# Editing a minibinder against a Streptomycetaceae L27 domain-containing protein

The surface this binder covered brought together a helix near the target's N-terminus, a threonine-rich loop and a helical stretch near the C-terminus, mixing greasy side chains with polar ones. The target was an L27 domain-containing protein from Streptomycetaceae, possibly just one domain of it.

Target sequence: MADHFEHLLLAHDLIARTERAVKRVAHLAVDTGVTFSVDDIVDAVERELPAGYAAPTTGTVTRRDVITQMAQDILSGAMYTGT

Starting binder, 94 residues: MSWEERLEEVIEELKGEEKKPGAEDMIEFARDVLRSLKDPNLSEREKLEHALVQLRYLQIFLSIYEKNGGSPEIKKKVREILEEALKEVEKKLA

Co-folded model of the target and the binder:
Amino acid sequence: MADHFEHLLLAHDLIARTERAVKRVAHLAVDTGVTFSVDDIVDAVERELPAGYAAPTTGTVTRRDVITQMAQDILSGAMYTGT
Amino acid sequence: MSWEERLEEVIEELKGEEKKPGAEDMIEFARDVLRSLKDPNLSEREKLEHALVQLRYLQIFLSIYEKNGGSPEIKKKVREILEEALKEVEKKLA
Repeated sequence: MADHFEHLLLAHDLIARTERAVKRVAHLAVDTGVTFSVDDIVDAVERELPAGYAAPTTGTVTRRDVITQMAQDILSGAMYTGT
Repeated sequence: MSWEERLEEVIEELKGEEKKPGAEDMIEFARDVLRSLKDPNLSEREKLEHALVQLRYLQIFLSIYEKNGGSPEIKKKVREILEEALKEVEKKLA
């Protein structure tokens, strides 16, 4: 029970951070005319994470792998982002 | 057959592939979706909000599974389930 809700909260928080990073980079690209890579987004997300921040993964998939795929999915419009 | 029933079938198929990157995570999040929808302590809205986050992660791990040699048949089944489930959940939350 507690692990389920904690897992859900972590999962939601990482989505929210990644969505914010994508929006910030998109805004900067429009304002500056500079193109940004997926790696720039991932670096920004990882830089703001607190020490010991856990990844919502149980296997050999790393936190960086998850953030990378999430950013790619958001940029391509493949991921449901809500609202 | 409902997408929930198809998701249960896919979980069993993925158990044979747990060593492939992403497969174990797909199983976990798929089980979490089903658990959330059946949780009597959650309101209907809470069930859907929880399922939405879990389905987003199922989608992420499906992409990772695909890139790491995942079964095309399982990929197709999960893509179809995700498309139907996300559409239903989004409609009900609107």

All structures and binding outcomes here came from computational prediction, not from measurement.

The binder's third helix supplied most of the starting contacts, with help from its second. A script chose the edits, and each mutant was compared with the reference, the best design up to that point. Below, target residues are labelled as such, and all others are the binder's.

## Q54H/R56L

Q54 grazed target L8, while R56 lay against target M79 and Y80. With Q54H/R56L, the binder was predicted to bind worse. H54 packed on target L8, and L56 on target I15 and Y80. Losing the reach to target M79 may have mattered, though neither edit was tested alone.

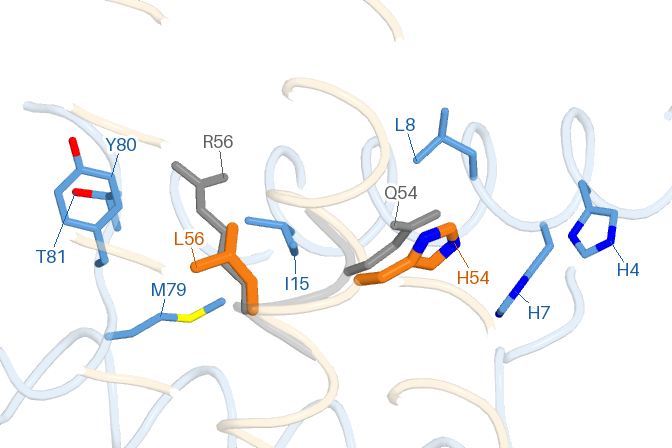
Q54H and R56L near target L8, I15, M79 and Y80, with old side chains gray, new ones orange and target residues blue. Here and below, any dashes link polar atoms that lie close in one sampled model; the text goes by what most predictions agree on, which may be fewer bonds.

## L52A/F61Y

L52 had no lasting contact, whereas F61 packed on target T57, V61 and V66. The L52A/F61Y mutant engaged the target less strongly than the reference in the prediction. Y61 kept that packing and added hydrogen bonds to target T57 and the backbone of target P56. The contacts did not explain the decline.

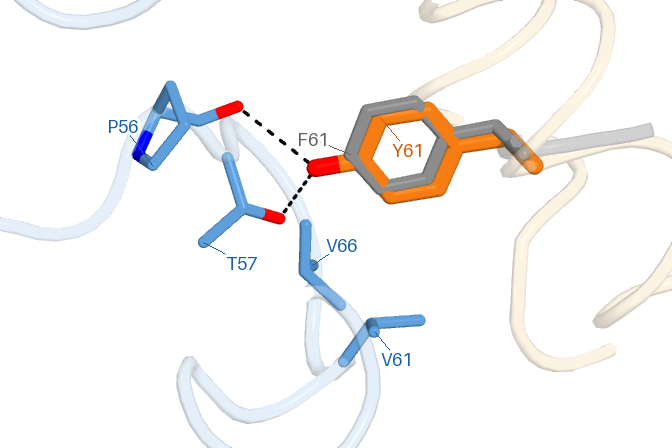
F61Y beside target P56, T57, V61 and V66.

## V53I/L86F

V53 sat against target L8, A11 and H12, and L86, in the fourth helix, had no steady partner. After V53I/L86F, the modelled interface was plausibly more stable, and this mutant became the reference.

I53 packed on target L8 and H12, while F86 still lacked steady contact. Nearby, Q54 settled onto target L8 and R56 formed a salt bridge with target E19. Isoleucine's extra carbon may have filled the space against the target helix better, but the credit belonged to the pair.

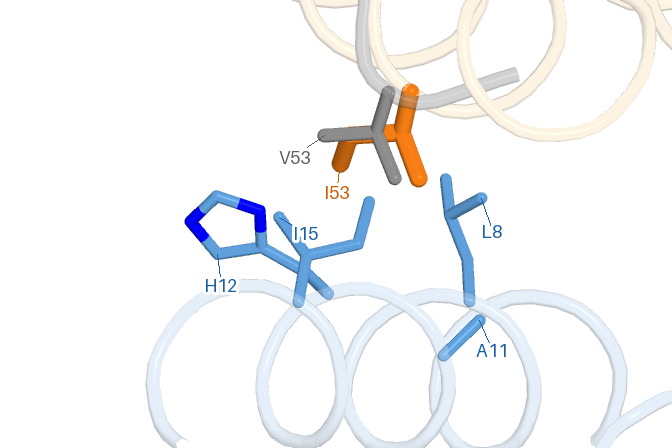
V53I facing target L8, A11, H12 and I15.

## F29Y/Y57F

F29 rested on target P56. Y57 packed among target A11, I15, P56 and M70 and hydrogen-bonded to the backbone of target A11. Making F29Y/Y57F was expected to weaken binding. Y29 touched target H7 and bonded to the backbone of target P56. F57 added target L14 and V66 to its packing but had no hydroxyl for the backbone bond, perhaps a poor trade.

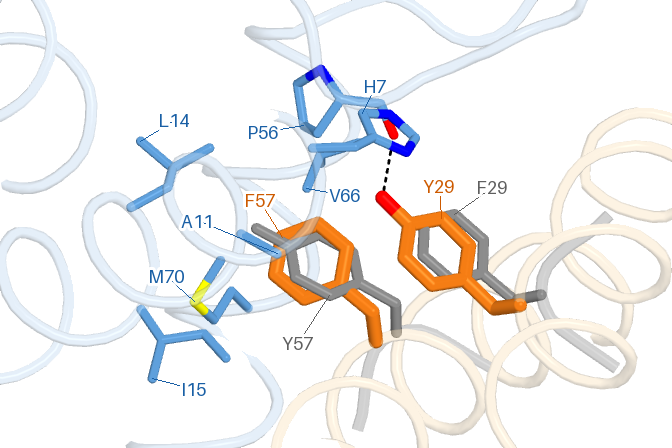
F29Y and Y57F among target H7, A11, I15, P56 and M70.

## D25N/F86H

D25 packed on target T57 and hydrogen-bonded to both the backbone and side chain of target T58, while F86 had no regular contact. The D25N/F86H mutant was predicted to engage about as strongly as the reference, which stayed in place. N25 preserved the bonds to target T58, and H86 reached target Y80. Hydrogen bonding thus seemed more important than negative charge at position 25.

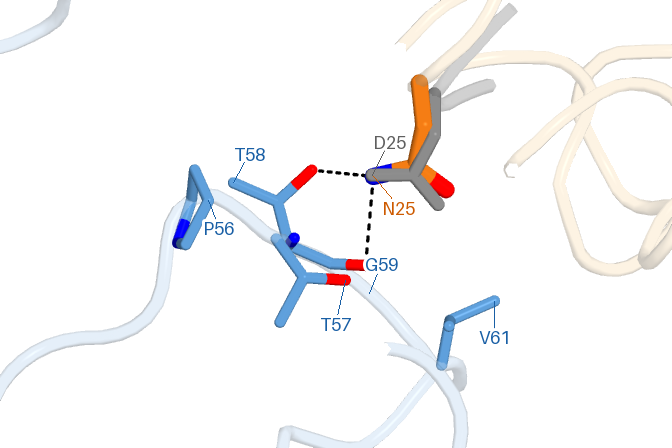
D25N beside target T57, T58 and G59.

## Y57I/Q59F

Y57 bridged target A11, I15, P56 and M70, and Q59 bonded to the backbone of target A78. The computed interface after Y57I/Q59F was plausibly far less stable. I57 reached only target L8 and A11, and F59 merely brushed target D73. Both backbone bonds vanished, and isoleucine was probably too short to span the site as tyrosine had.

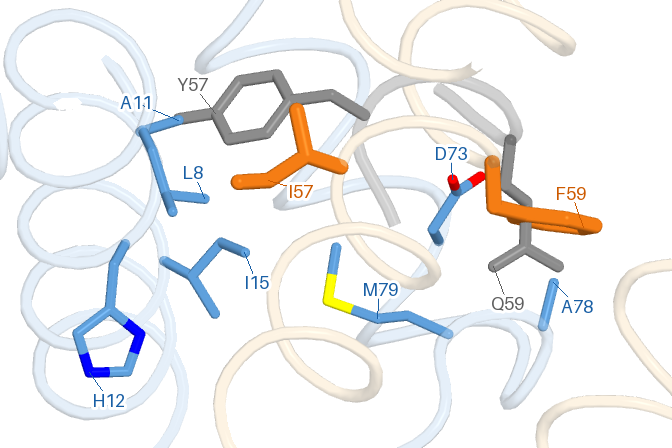
Y57I and Q59F near target L8, A11, D73 and A78.

## G22L/Y57F

G22, in a loop, skimmed target V61, while Y57 held its packing and its bond to the backbone of target A11. With G22L/Y57F, predicted binding was much worse. L22 packed on target V61, which F61 no longer did, and F57 again kept its packing without the bond. The repeat cast suspicion on removing the hydroxyl, though replacing a flexible loop glycine may have added to the cost.

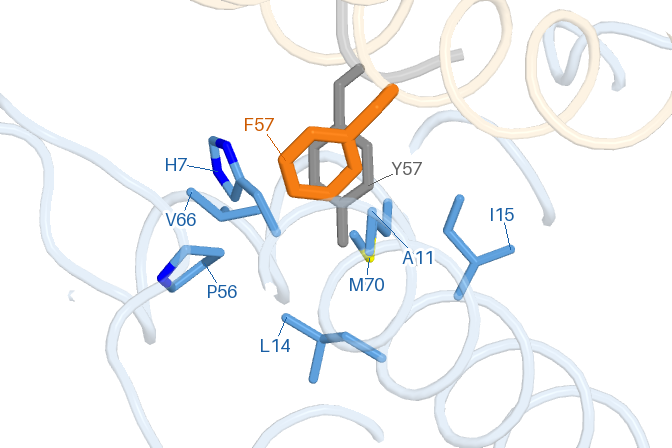
Y57F among target A11, I15, P56, V66 and M70.

## E83K/E90L

Both glutamates lay in the fourth helix, E83 without a steady contact and E90 just reaching target Y80. The E83K/E90L mutant engaged the target more strongly in the prediction and became the new reference.

K83 only grazed target G82, as L90 did target Y80. However, R56 exchanged its salt bridge for a bond to the backbone of target M79, and Q59 packed on target A78 and G82. Removing negative charge may have suited this acidic target, so the benefit could have been indirect.

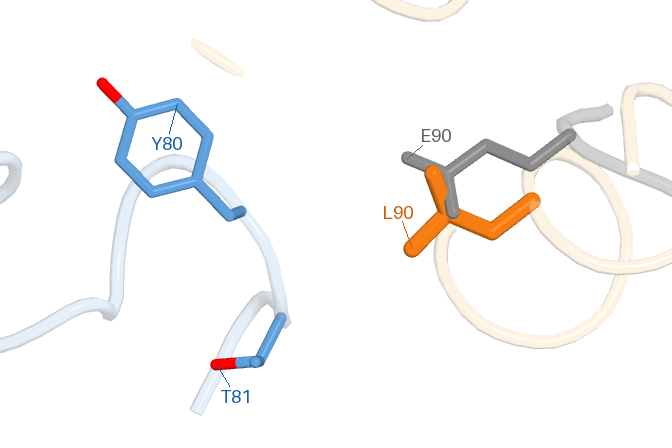
E90L near target Y80 and T81.

## R56K/Q59A

R56 packed on target I15 and M79, Q59 on target A78 and G82, and each bonded to the target's backbone. After R56K/Q59A, the modelled interface was plausibly as stable as before, and the reference was retained. K56 kept the packing without the bond, and A59 lost contact. Those backbone bonds appeared dispensable, at least with a long, positive side chain remaining at position 56.

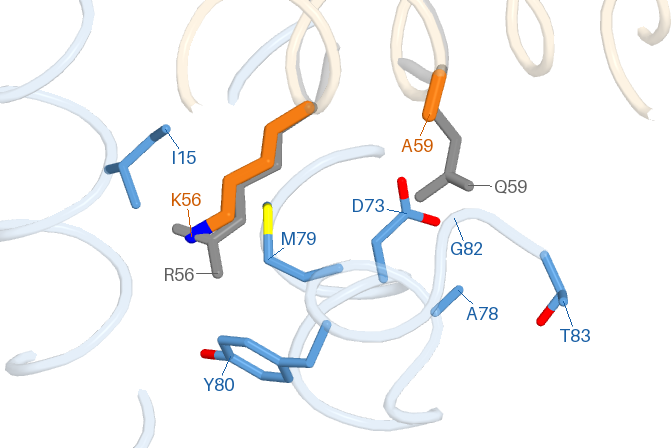
R56K and Q59A near target I15, A78, M79 and G82.

## F29Y/K67A

F29 now lay against target H7, and K67 hydrogen-bonded to target Q69 and Q72. Making F29Y/K67A was predicted to weaken binding greatly. Y29 left the histidine and bonded to the backbone of target P56, while A67 touched nothing consistently. Losing the lysine's bonds was a reasonable explanation, but F29Y had also appeared in an earlier weakened mutant.

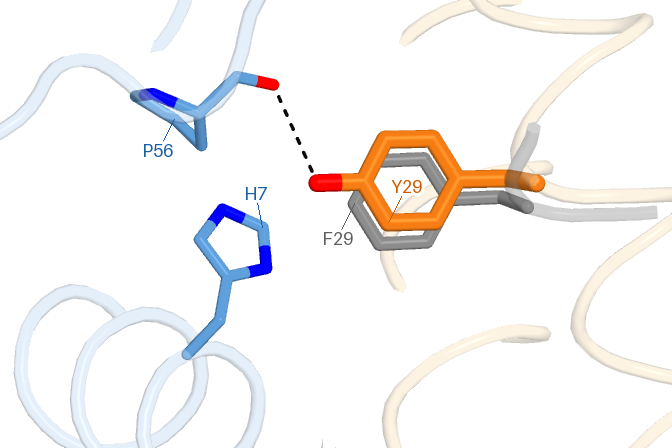
F29Y beside target H7 and P56.

## E24G/F86L

E24 brushed target T58 and G59, and F86 by now packed on target T81 and G82. The E24G/F86L mutant was computed to engage less strongly than the reference. G24 made no steady contact, and L86 only grazed the ring's former partners. Leucine may have covered the target's tail less well, and glycine tends to destabilize a helix.

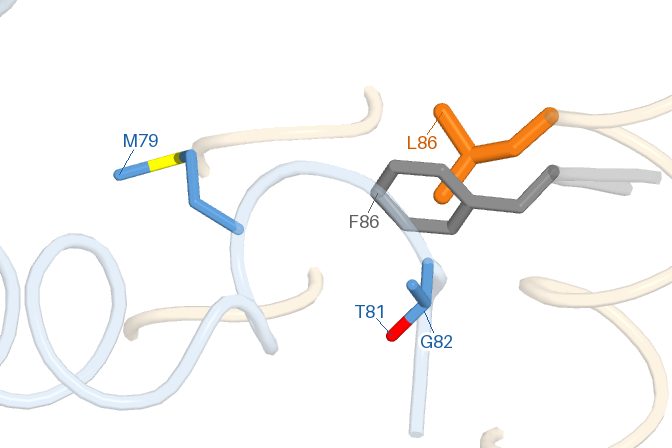
F86L near target M79, T81 and G82.

## I60E/K83Y

I60 packed on target Q69 and M70, while K83 lightly touched target G82. The predicted interface after I60E/K83Y was plausibly much less stable. No reliable binding pose emerged, so new contacts could not be assigned. Burying a carboxylate against methionine, near acidic target D73, would probably be costly, though K83Y may have contributed.

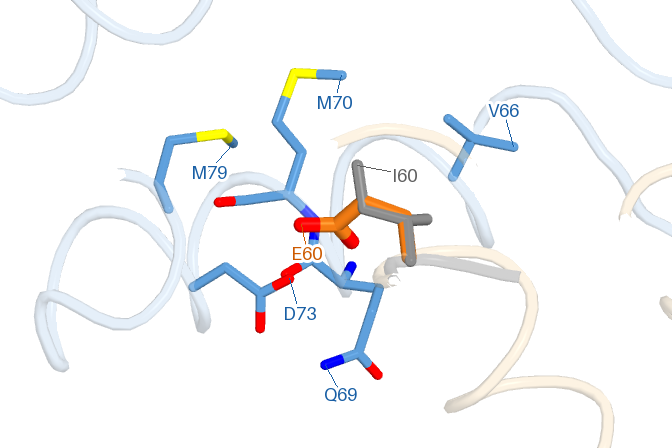
I60E overlaid on the reference's pose, near target Q69, M70 and D73.

## N41S/Q54E

N41 sat in a loop without a regular partner, and Q54 packed on target L8. With N41S/Q54E, the binder was expected to bind about equally well, leaving the reference unchanged. S41 remained out of contact. E54, shaped much like glutamine, kept the packing and added a hydrogen bond to target H4, with no evident net benefit.

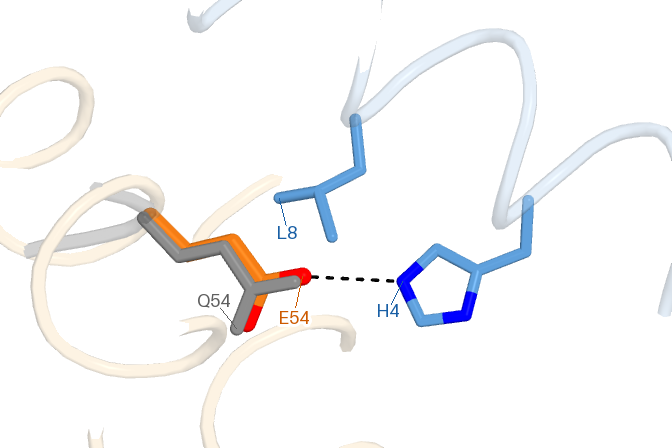
Q54E beside target H4 and L8.

## F29S/K83Y

F29 leaned on target H7, and K83 skimmed target G82. The F29S/K83Y mutant engaged far less strongly in the prediction. Neither new residue held a contact, and F61 slipped off target V61. Serine was probably too small to replace the ring, but both mutants carrying K83Y had fared poorly, leaving the cause uncertain.

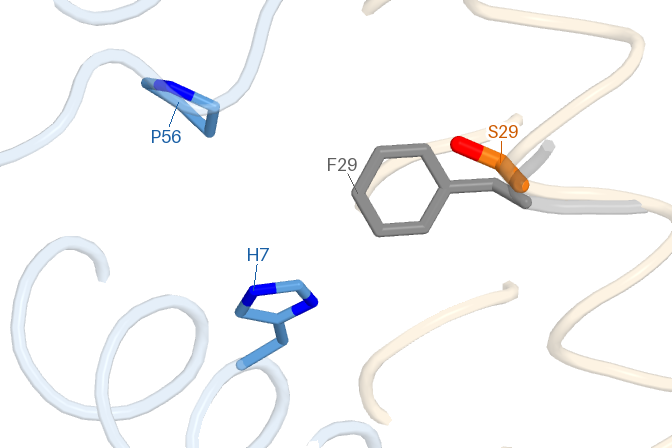
F29S near target H7 and P56.

## D32H/H50I

D32 packed on target H4, and H50 on target L8. After D32H/H50I, the modelled interface was plausibly less stable. Both new side chains kept the same partners, so the contacts offered no explanation.

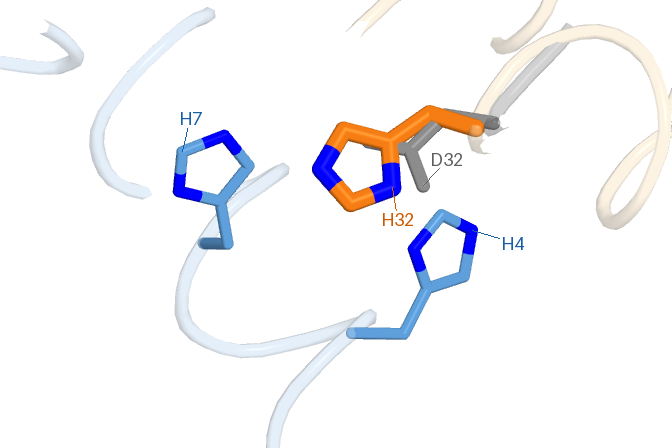
D32H beside target H4 and H7.

## R35K/F86Y

R35 both packed on and hydrogen-bonded to target H4, while F86 covered target T81 and G82. Making R35K/F86Y was predicted to worsen binding. K35 lost the histidine, Y86 shifted to target Y80 and T81, and R56 returned to its salt bridge with target E19. Lysine may have lacked the reach and flat guanidinium group that suited arginine to the histidine ring.

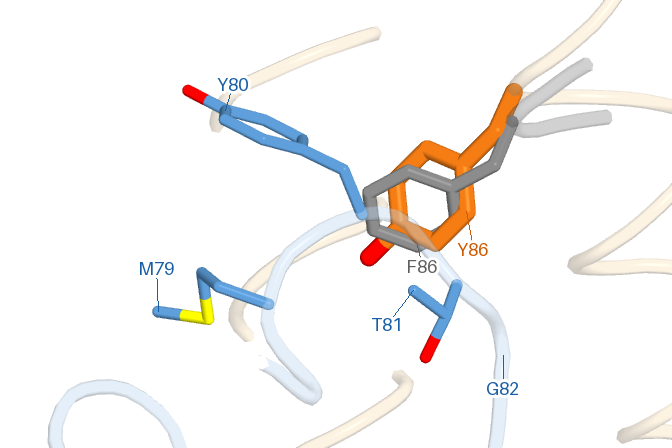
F86Y near target Y80, T81 and G82.

## I60N/F61A

I60 lay on target Q69 and M70, and F61 on target T57, V61 and V66. The I60N/F61A mutant was computed to engage much less strongly than the reference, and its placement on the target was too uncertain to read contacts from. Swapping neighbouring hydrophobic residues for a polar one and a tiny one probably hollowed out the middle of the interface.

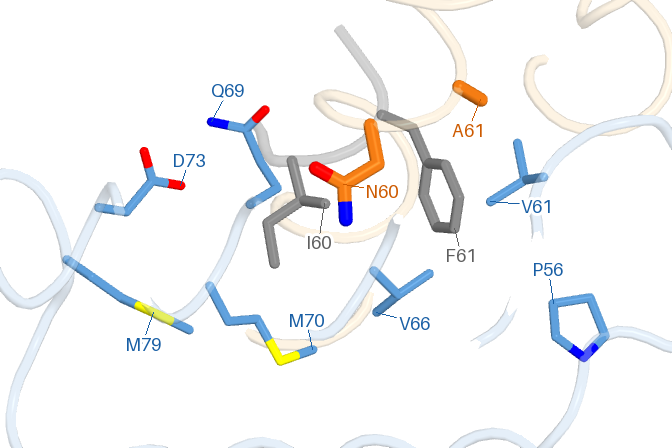
I60N and F61A with target V61, V66, Q69 and M70.

## D25L/F29I

D25 packed on target T57 and T58 and hydrogen-bonded to the latter, while F29 met target H7. The predicted interface after D25L/F29I was plausibly far less stable. L25 packed on target T57, T58 and V61 without hydrogen bonds, and I29 lost contact. Unlike asparagine, leucine could not satisfy the loop's polar groups, which may have compounded the loss of the ring.

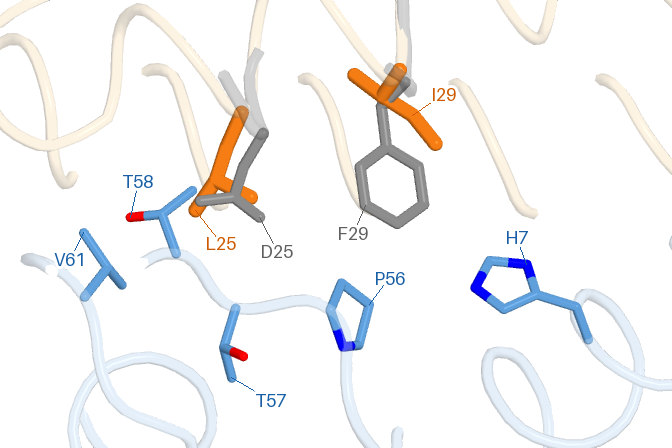
D25L and F29I near target H7, T57, T58 and V61.

## The resulting design

The best design carried V53I/E83K/L86F/E90L. It was predicted to bind far better than the start, with a confidently modelled interface.

Final sequence: MSWEERLEEVIEELKGEEKKPGAEDMIEFARDVLRSLKDPNLSEREKLEHALIQLRYLQIFLSIYEKNGGSPEIKKKVREILKEAFKEVLKKLA

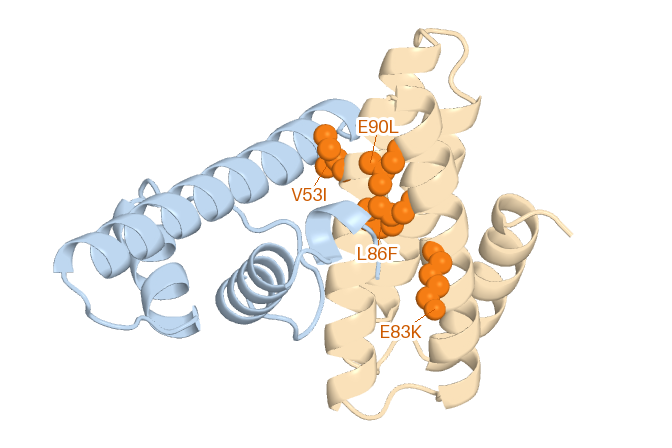
The whole final complex, with the target pale blue, the binder pale orange and side chains that differ from the start as orange spheres.

## What this target wants from a binder

The predictions favored a hydrophobic centre on the binder's third helix: I53 against target L8, A11 and H12, I60 against target M70, and F61 with I64 around target V61. Position 57 appeared to need tyrosine, whose ring spanned the site while its hydroxyl bonded to the backbone of target A11.

Around that centre, they favored aspartate or asparagine at 25 for target T58, phenylalanine at 29 for target H7, arginine at 35 for target H4, and lysine at 67 for target Q69 and Q72. A long, positive side chain suited 56, and phenylalanine suited 86, though histidine was tolerated in an earlier reference. Lysine at 83 and leucine at 90 were favored together over glutamates. Positions 54 and 59 accepted glutamate and alanine, respectively.

Because edits came in pairs, these preferences remained inferences. The predictions argued against polar residues at 60, shrinking the rings at 29, 57 or 61, removing the hydroxyl of Y57, and placing tyrosine at 83. Extra hydrogen bonds alone were no guarantee of stronger predicted binding.